# Mutating an antibody Fv against a DUF1905 protein

The target was a DUF1905 domain-containing protein from the Terrabacteria group: MTLTFSGRLWYWAGPAPWYFISVPPEQCHDLHAASRLVSYGWGMMPVRARIGDTTWKTSLFPQEDRYIVPIKASIRKAERLQQDDEVTVQLAMRS

The starting Fv, numbered sequentially along each chain, was: VH: QVQLVQSGAEVKKPGASVKVSCKAFGYTFLFSLIHWVRQAPGQGLEWVGWIVAMSGETNYAQKFQGRVTMTRDTSISTAYMELSRLRSDDTAVYYCARMDLLDPDDHIWGQGTMVTVSS VL: DIQMTQSPSSVSASVGDRVTIACRASESISYNLNWYQQRPGKAPQLLIYATDYLMSGVPSRFSGSGSGTDFTLTINSLQPEDFATYYCQQYLNGIYTFGGGTKLEIK

Modelled complex:
């Protein structure tokens, strides 16, 4: 299964600060179905993510009824991303 | 680079409890799923359970339910596994392993803690 | 509880050989399967997660395949450092179960 969406890069100022992009609600339905097939436990989903020319492996985090994509510093540097940018993301996972 | 350093070897009598610690070095401890896995001498691997560092949520193998407690102290980036009512067949090396929830390619193991249960 | 059966329990092989290790689940686990390598006297290391996703730094001679109940680890062109014990592990619904292991020895 492959999903493509755009979302805002937002900063979480929690105890372990990090950057995320939220999956739009309309596409989370397919992710909930896929999570029953592949998971680490705790509802996490391993994915291959792509932004621009950069591909990396990560996990989707559950947030309420949605999923969020963590965006590590090496990816933000490679694709010149800044907080509040609108970013197009591709996710590949098993369905 | 993240390391996991476990507490030292323990010798216990049957009926006692043991508490093994696993200290992580790294600011991202909160994004960790910490597994505990044991291996009796000359035997295979056996999953004991996991703990989510951020929430403290746990899940235990049914075999250990009621005898194992996993906790963590986020202020010192340390996870703990306590096993009670020890028996001789609990003699094993106990490993902690960290799965980085931000990066599935970041999966590391502690050095192991030998727990010996003998009369 | 899901049971994991590995076969063979041991195999003797030479450097350069191709080796296949099988893992069978007692019920469908979809793609929820990991492969670990453990060298003598060392902690285990994760090689492959989610059936066929190689960990960073794992040589391309390692591959995983399967789905449902039947899974395979393949090592093409064995190297001296590949002689170790290999474990599969299922993790459906956040409950983890190792297989019994396969010891790969030098012939």
């Amino acid at each position: 299964m492959t999903l493509t969406f755009s979302g805002r890069l937002w900063y979480w100022a929690g105890p372990a600060p990090w950057y995320f992009i939220s999956v739009p609600p309309e596409q989370c339905h397919d992710l909930h179905a896929a999570s029953r097939l592949v998971s680490y436990g705790w509802g996490m989903m391993p994915v291959r993510a792509r932004i621009g020319d950069t591909t990396w492996k990560t996990s989707l985090f559950p947030q309420e009824d949605r999923y969020i994509v963590p965006i590590k510093a090496s990816i933000r540097k490679a694709e010149r991303l800044q907080q509040d940018d609108e970013v197009t993301v591709q996710l590949a996972m098993r369905s | 680079q993240v390391q996991l350093v476990q507490s030292g070897a323990e010798v216990k009598k049957p009926g006692a409890s043991v508490k093994v610690s696993c200290k992580a070095f790294g600011y991202t401890f909160l994004f960790s799923l910490i597994h505990w896995v044991r291996q009796a001498p000359g035997q295979g691997l056996e999953w004991v359970g996991w703990i989510v560092a951020m929430s403290g949520e746990t899940n235990y193998a049914q075999k250990f339910q009621g005898r194992v407690t996993m906790t963590r102290d986020t202020s010192i980036s340390t996870a703990y596994m306590e096993l009670s009512r020890l028996r001789s067949d609990d003699t094993a090396v106990y490993y902690c392993a960290r799965m980085d929830l931000l990066d599935p390619d970041d999966h590391i193991w502690g050095q192991g803690t030998m727990v010996t249960v003998s009369s | 509880d899901i049971q994991m059966t590995q076969s063979p329990s041991s195999v003797s092989a030479s450097v350069g050989d191709r080796v296949t290790i099988a893992c069978r689940a007692s019920e469908s686990i979809s793609y929820n399967l990991n492969w670990y390598q453990q060298r003598p006297g060392k902690a285990p290391q994760l090689l492959i997660y989610a059936t066929d996703y190689l960990m960073s730094g794992v040589p391309s001679r390692f591959s995983g395949s399967g789905s449902g109940t039947d899974f395979t680890l393949t090592i093409n062109s064995l190297q001296p450092e590949d002689f170790a014990t290999y474990y599969c592990q299922q993790y459906l619904n956040g409950i983890y179960t190792f297989g019994g292991g396969t010891k790969l020895e030098i012939k």

All structures and binding outcomes here were computed predictions, with no experimental measurements behind them.

## Round 1: VH F31W

VH F31W was predicted to bind better than the starting design and became the incumbent. In CDR-H1, phenylalanine had rested against target W12, A16, W18 and F61. Tryptophan exchanged the W18 contact for target F20 and hydrogen-bonded to the backbone of A16. Its larger ring and NH donor may have suited this aromatic patch in this background.

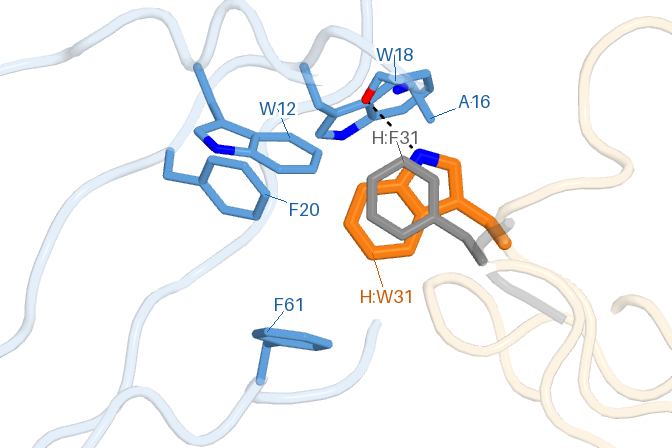
VH F31W, with the old side chain gray, the new one orange, and target W12, A16, W18, F20 and F61 blue. In every panel, a dashed line is a polar contact in that particular model; the discussion ignores those that don't recur across predictions.

## Round 2: VL Y49W

VL Y49W ranked lower than the incumbent and was dropped. This framework position kept its contact with target P46 and added K57, but VL Y31 and N32 lost hydrogen bonds to the backbone of target L37 and S39, respectively. Accommodating the bigger ring may have disturbed CDR-L1.

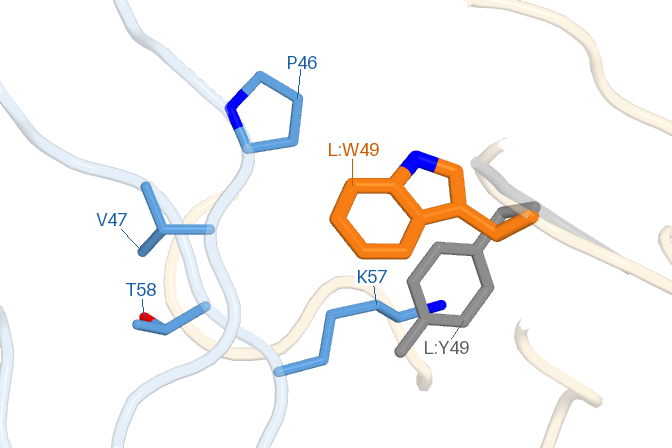
VL Y49W near target P46 and K57, with the old binder superimposed on the new pose.

## Round 3: VH L33M + VH M99D + VL Y53W

VH L33M + VH M99D + VL Y53W came out ahead in the prediction, and all three were carried forward. In CDR-L2, tyrosine had only grazed target R94, whereas tryptophan spread across target P46, V47, R48 and K57. VH M33 in CDR-H1 made firmer contact with target G41, while VH D99 in CDR-H3 gave up methionine's contact with target Y40. The broad indole surface plausibly helped, but no mutation could be credited individually.

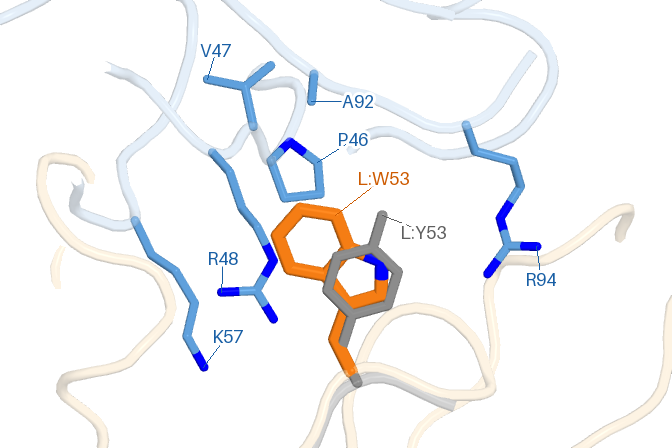
VL Y53W beside target P46, V47, R48, K57 and R94.

## Round 4: VH L102Y

With VH L102Y, predicted affinity decreased sharply, so leucine stayed. This CDR-H3 residue sat among target W18, F61 and P70. Tyrosine kept those neighbors and reached target F20, but other contacts disappeared: VH W31 with target F61, VH M54 with target W12, and VH L101 with target W42. The ring was probably too large to fit without displacing nearby binder residues.

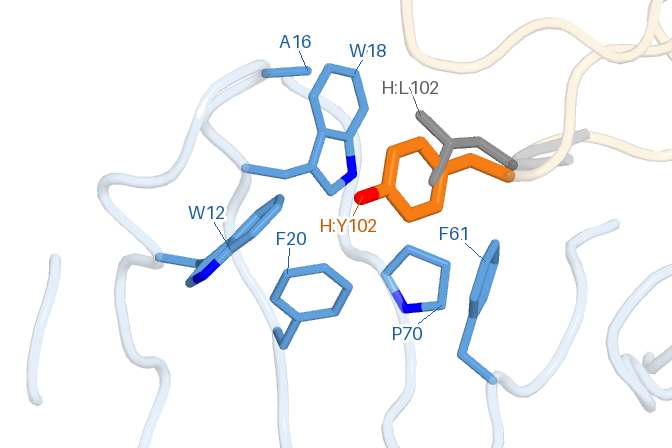
VH L102Y among target W18, F20, F61 and P70.

## Round 5: VH M54V + VH D100L + VH L102T

VH M54V + VH D100L + VH L102T was expected to be a weaker binder and was set aside. In CDR-H2, valine touched target W42 where methionine had met W12 and P15. In CDR-H3, VH L100 lost aspartate's marginal contact with target Y40, while VH T102 retained leucine's partners. Placing a hydroxyl among hydrophobic residues may have been costly, although the other mutations could also have been responsible.

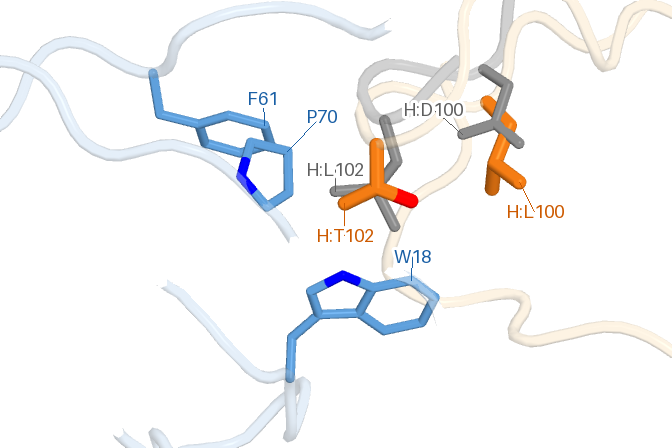
VH L102T and VH D100L with target W18, F61 and P70.

## Round 6: VH V52I + VL N32G + VL W53M

VH V52I + VL N32G + VL W53M came out behind in the prediction, leaving the incumbent in place. VH I52 in CDR-H2 touched target W42 as valine had. Glycine in CDR-L1 lost asparagine's contact with target V38 and its hydrogen bond to the S39 backbone. Of tryptophan's partners, VL M53 retained only target K57. Either VL loss could have explained the decline.

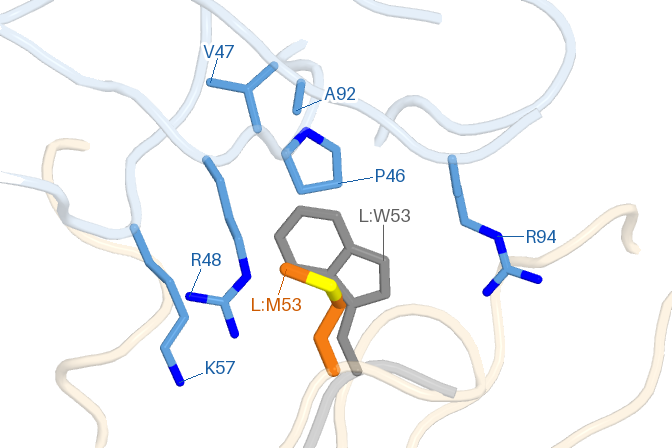
VL W53M alongside target P46, V47, R48 and K57.

## Round 7: VL A50L

VL A50L left predicted affinity essentially unchanged and was not kept. The backbone of this CDR-L2 alanine had hydrogen-bonded to target R94; leucine instead leaned on target V38 and P46. Meanwhile VL Y31 lost its hold on target L37, and VL N32 its contact with V38. The gains and losses apparently canceled.

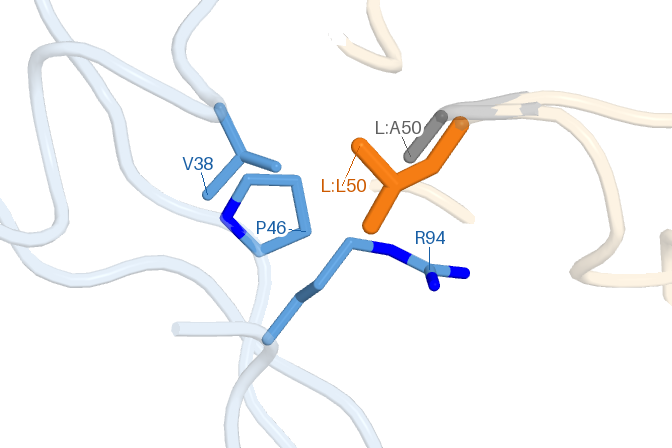
VL A50L near target V38, P46 and R94.

## Round 8: VH L102V

VH L102V ranked about level with the incumbent, which retained leucine. Valine preserved the contacts with target W18, F61 and P70 and added backbone hydrogen bonding to target S59, while VH W31 lost its hydrogen bond to target A16. A smaller aliphatic side chain seemed sufficient for this hydrophobic site.

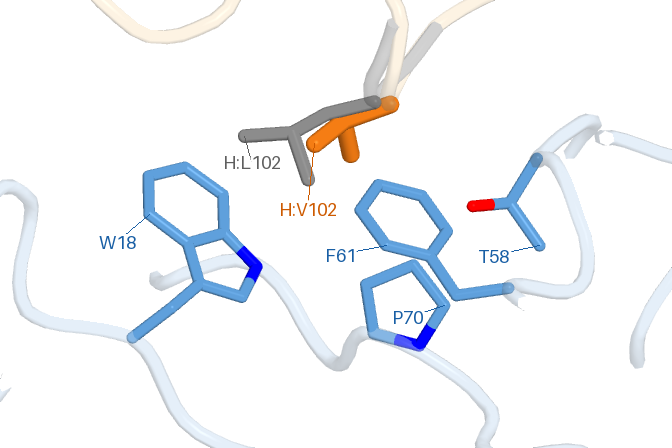
VH L102V with target W18, T58, F61 and P70.

## Round 9: VH L30Y

Predicted affinity increased with VH L30Y, which joined the incumbent. Leucine in CDR-H1 had lain against target P15 and A16. Tyrosine kept both and extended to target W12, which VH M54 ceased to touch. Aromatic rings pair well with proline and tryptophan, a likely reason for the gain.

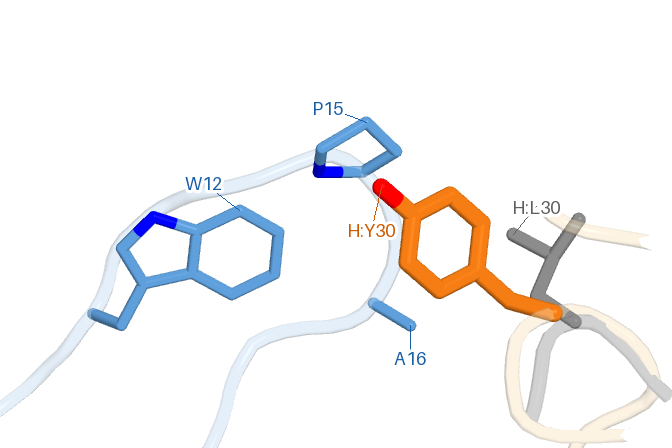
VH L30Y beside target W12, P15 and A16.

## Round 10: VH M33Y + VH P104N

VH M33Y + VH P104N was predicted to bind far worse and was discarded. VH Y33 contacted target W42 in place of G41. In CDR-H3, proline had nestled against target Y40, P46, T58 and S59; asparagine only touched T58 and hydrogen-bonded to S59. Backbone hydrogen bonds also vanished, from VH D100 and L101 to target Y40 and from VH L102 to target S59. Proline's rigidity may have held the loop in shape, though its effect was not isolated.

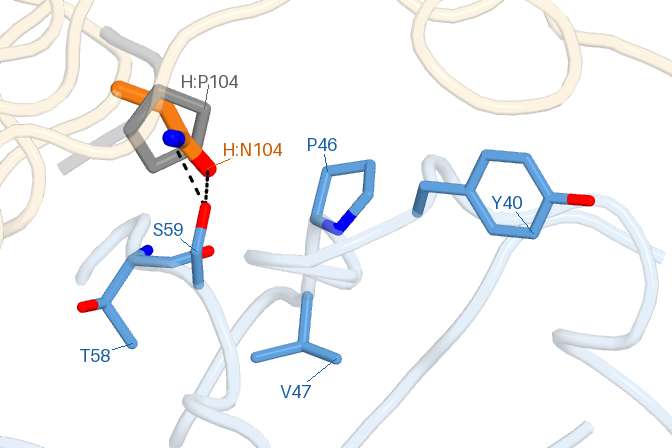
VH P104N among target Y40, P46, T58 and S59.

## Round 11: VH D100E + VH L102M

VH D100E + VH L102M ranked far lower, and neither mutation was retained. VH E100 lost the backbone hydrogen bond to target Y40, as did neighboring VH L101. VH M102 reached target F20, like the earlier tyrosine, but lost its backbone pairing with target S59. Although chemically conservative, both mutations lengthened a side chain, and either may have pushed CDR-H3 out of position.

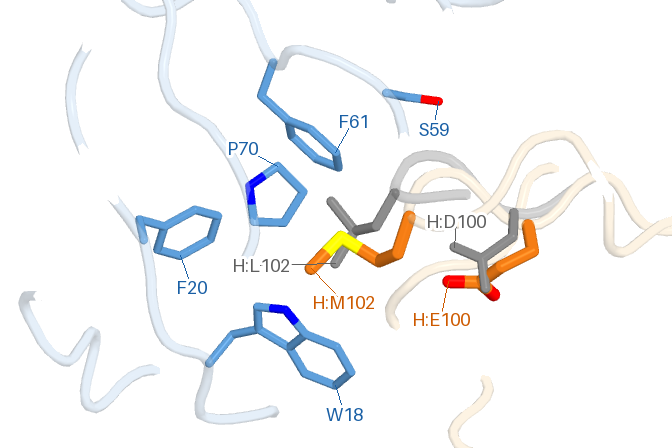
VH L102M and VH D100E with target W18, F20, S59, F61 and P70.

## Round 12: VH D105Y

VH D105Y was expected to be a much weaker binder, so aspartate remained. This CDR-H3 residue had formed a salt bridge with target K57. Tyrosine still touched the lysine and hydrogen-bonded to it, but offered no negative charge, and the loop lost backbone hydrogen bonds to target Y40 and S59. The charge pair probably helped anchor the loop.

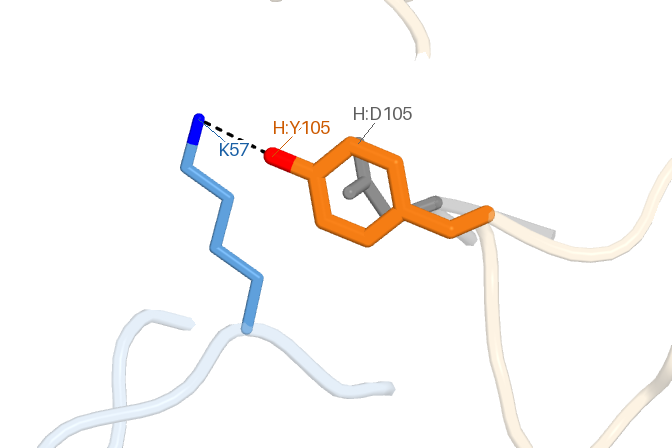
VH D105Y next to target K57.

## Round 13: VL S30Y + VL Y96S

VL S30Y + VL Y96S ranked higher and became the incumbent. In CDR-L1, tyrosine stayed against target L37 but gave up serine's hydrogen bond to its backbone. In CDR-L3, VL Y96 had merely brushed target Y40 and G41, and serine made no lasting contact. These contacts did not explain the improvement.

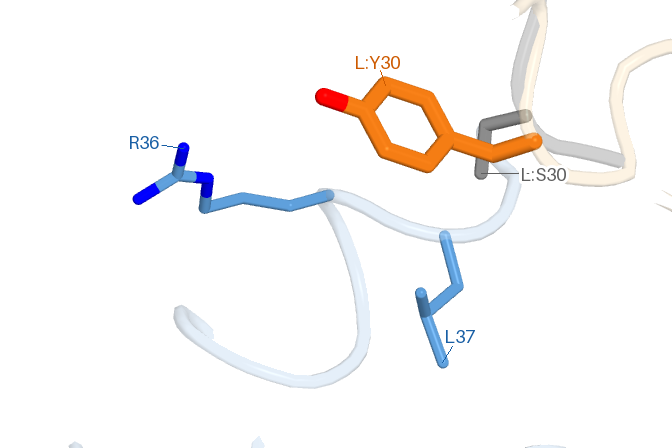
VL S30Y beside target R36 and L37.

## Round 14: VL W53E

VL W53E was predicted to bind about as well as the incumbent, and tryptophan stayed. Glutamate replaced the broad contact across target P46, V47, R48 and K57 with a salt bridge to R48. This basic patch appeared to accept either an aromatic surface or a complementary charge.

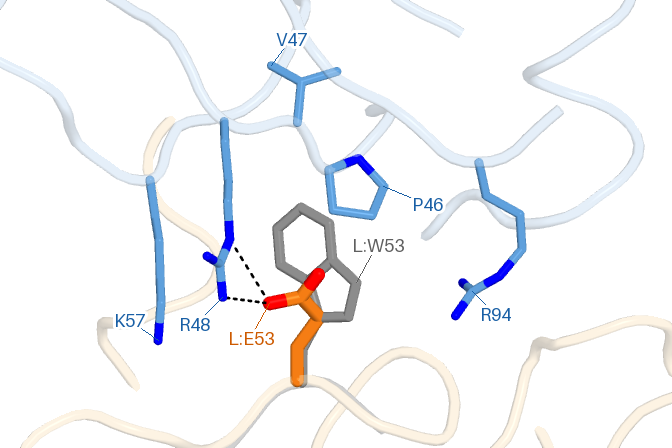
VL W53E near target P46, V47, R48 and K57.

## Round 15: VH Y30D + VH D100F + VH L101I

VH Y30D + VH D100F + VH L101I came out far behind in the prediction and was rejected. VH D30 touched target A16 but no longer W12 or P15. In CDR-H3, VH F100 reached target W18 and VH I101 added target F61, yet both lost their backbone hydrogen bonds to target Y40. The new hydrophobic contacts apparently could not offset the losses across the two loops.

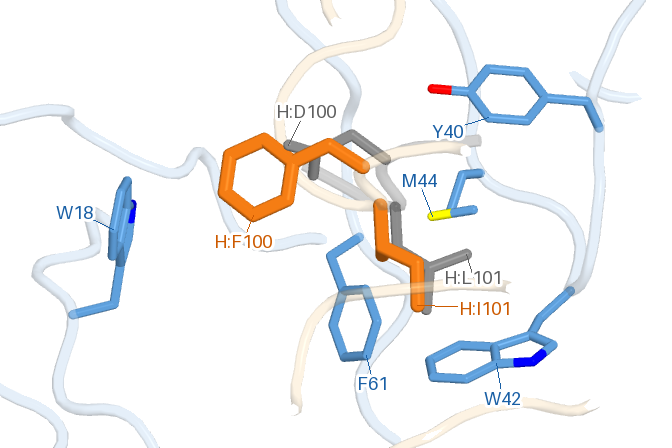
VH L101I and VH D100F with target W18, Y40, W42, M44 and F61.

## Round 16: VH W31F

VH W31F ranked about the same as the incumbent, which kept tryptophan. Phenylalanine retained target W12, A16 and W18 but lost F20, F61 and the hydrogen bond to A16. New contacts from VH M33, S55 and E57 to target W42 may have compensated. Tryptophan's advantage in round 1 therefore seemed to depend on the surrounding sequence.

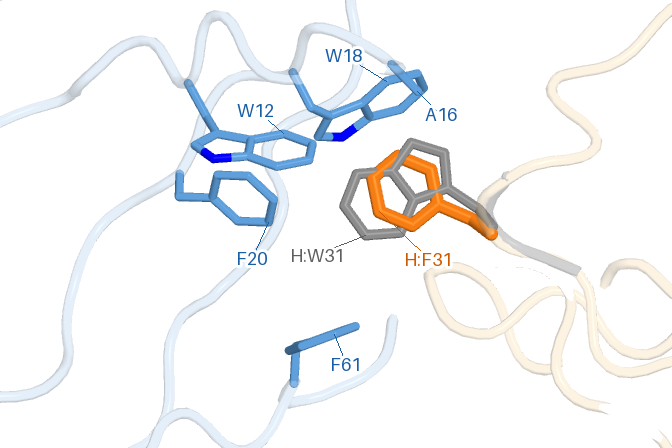
VH W31F among target W12, A16, W18, F20 and F61.

## The final design

The best design was the incumbent from round 13, carrying VH L30Y + F31W + L33M + M99D and VL S30Y + Y53W + Y96S. It was predicted to bind far better than the start, and its interface was modeled with confidence.

Its sequence was: VH: QVQLVQSGAEVKKPGASVKVSCKAFGYTFYWSMIHWVRQAPGQGLEWVGWIVAMSGETNYAQKFQGRVTMTRDTSISTAYMELSRLRSDDTAVYYCARDDLLDPDDHIWGQGTMVTVSS VL: DIQMTQSPSSVSASVGDRVTIACRASESIYYNLNWYQQRPGKAPQLLIYATDWLMSGVPSRFSGSGSGTDFTLTINSLQPEDFATYYCQQYLNGISTFGGGTKLEIK

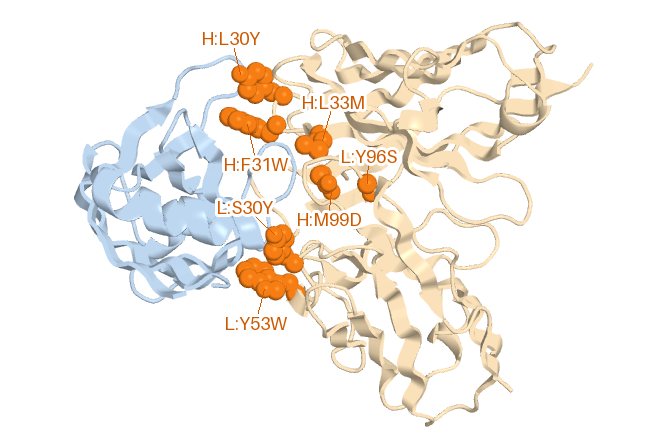
The final complex, with the target pale blue, the binder pale orange, and side chains that differ from the start as orange spheres.

## What the predictions favored for this target

In CDR-H3, the predictions favored a compact aliphatic residue, leucine or valine, at VH 102 against target W18, F61 and P70, and aspartate at VH 105 opposite target K57. They also favored keeping VH D100, L101 and P104, although these were changed only in combinations.

In CDR-H1, aromatic residues suited the patch around target W12 and A16: tyrosine at VH 30 and tryptophan at VH 31, where phenylalanine did about as well in the final background. VL 53 accepted tryptophan or glutamate near target R48, while VL Y31 and N32 held the backbone around target L37 and S39.

The predictions disfavored extra bulk at VH 102 or VL 49, giving up the salt bridge to target K57, and combinations that stripped contacts from VL 32 and 53. New side-chain contacts were generally a poor trade when they cost CDR-H3 its backbone hydrogen bonds to target Y40 and S59.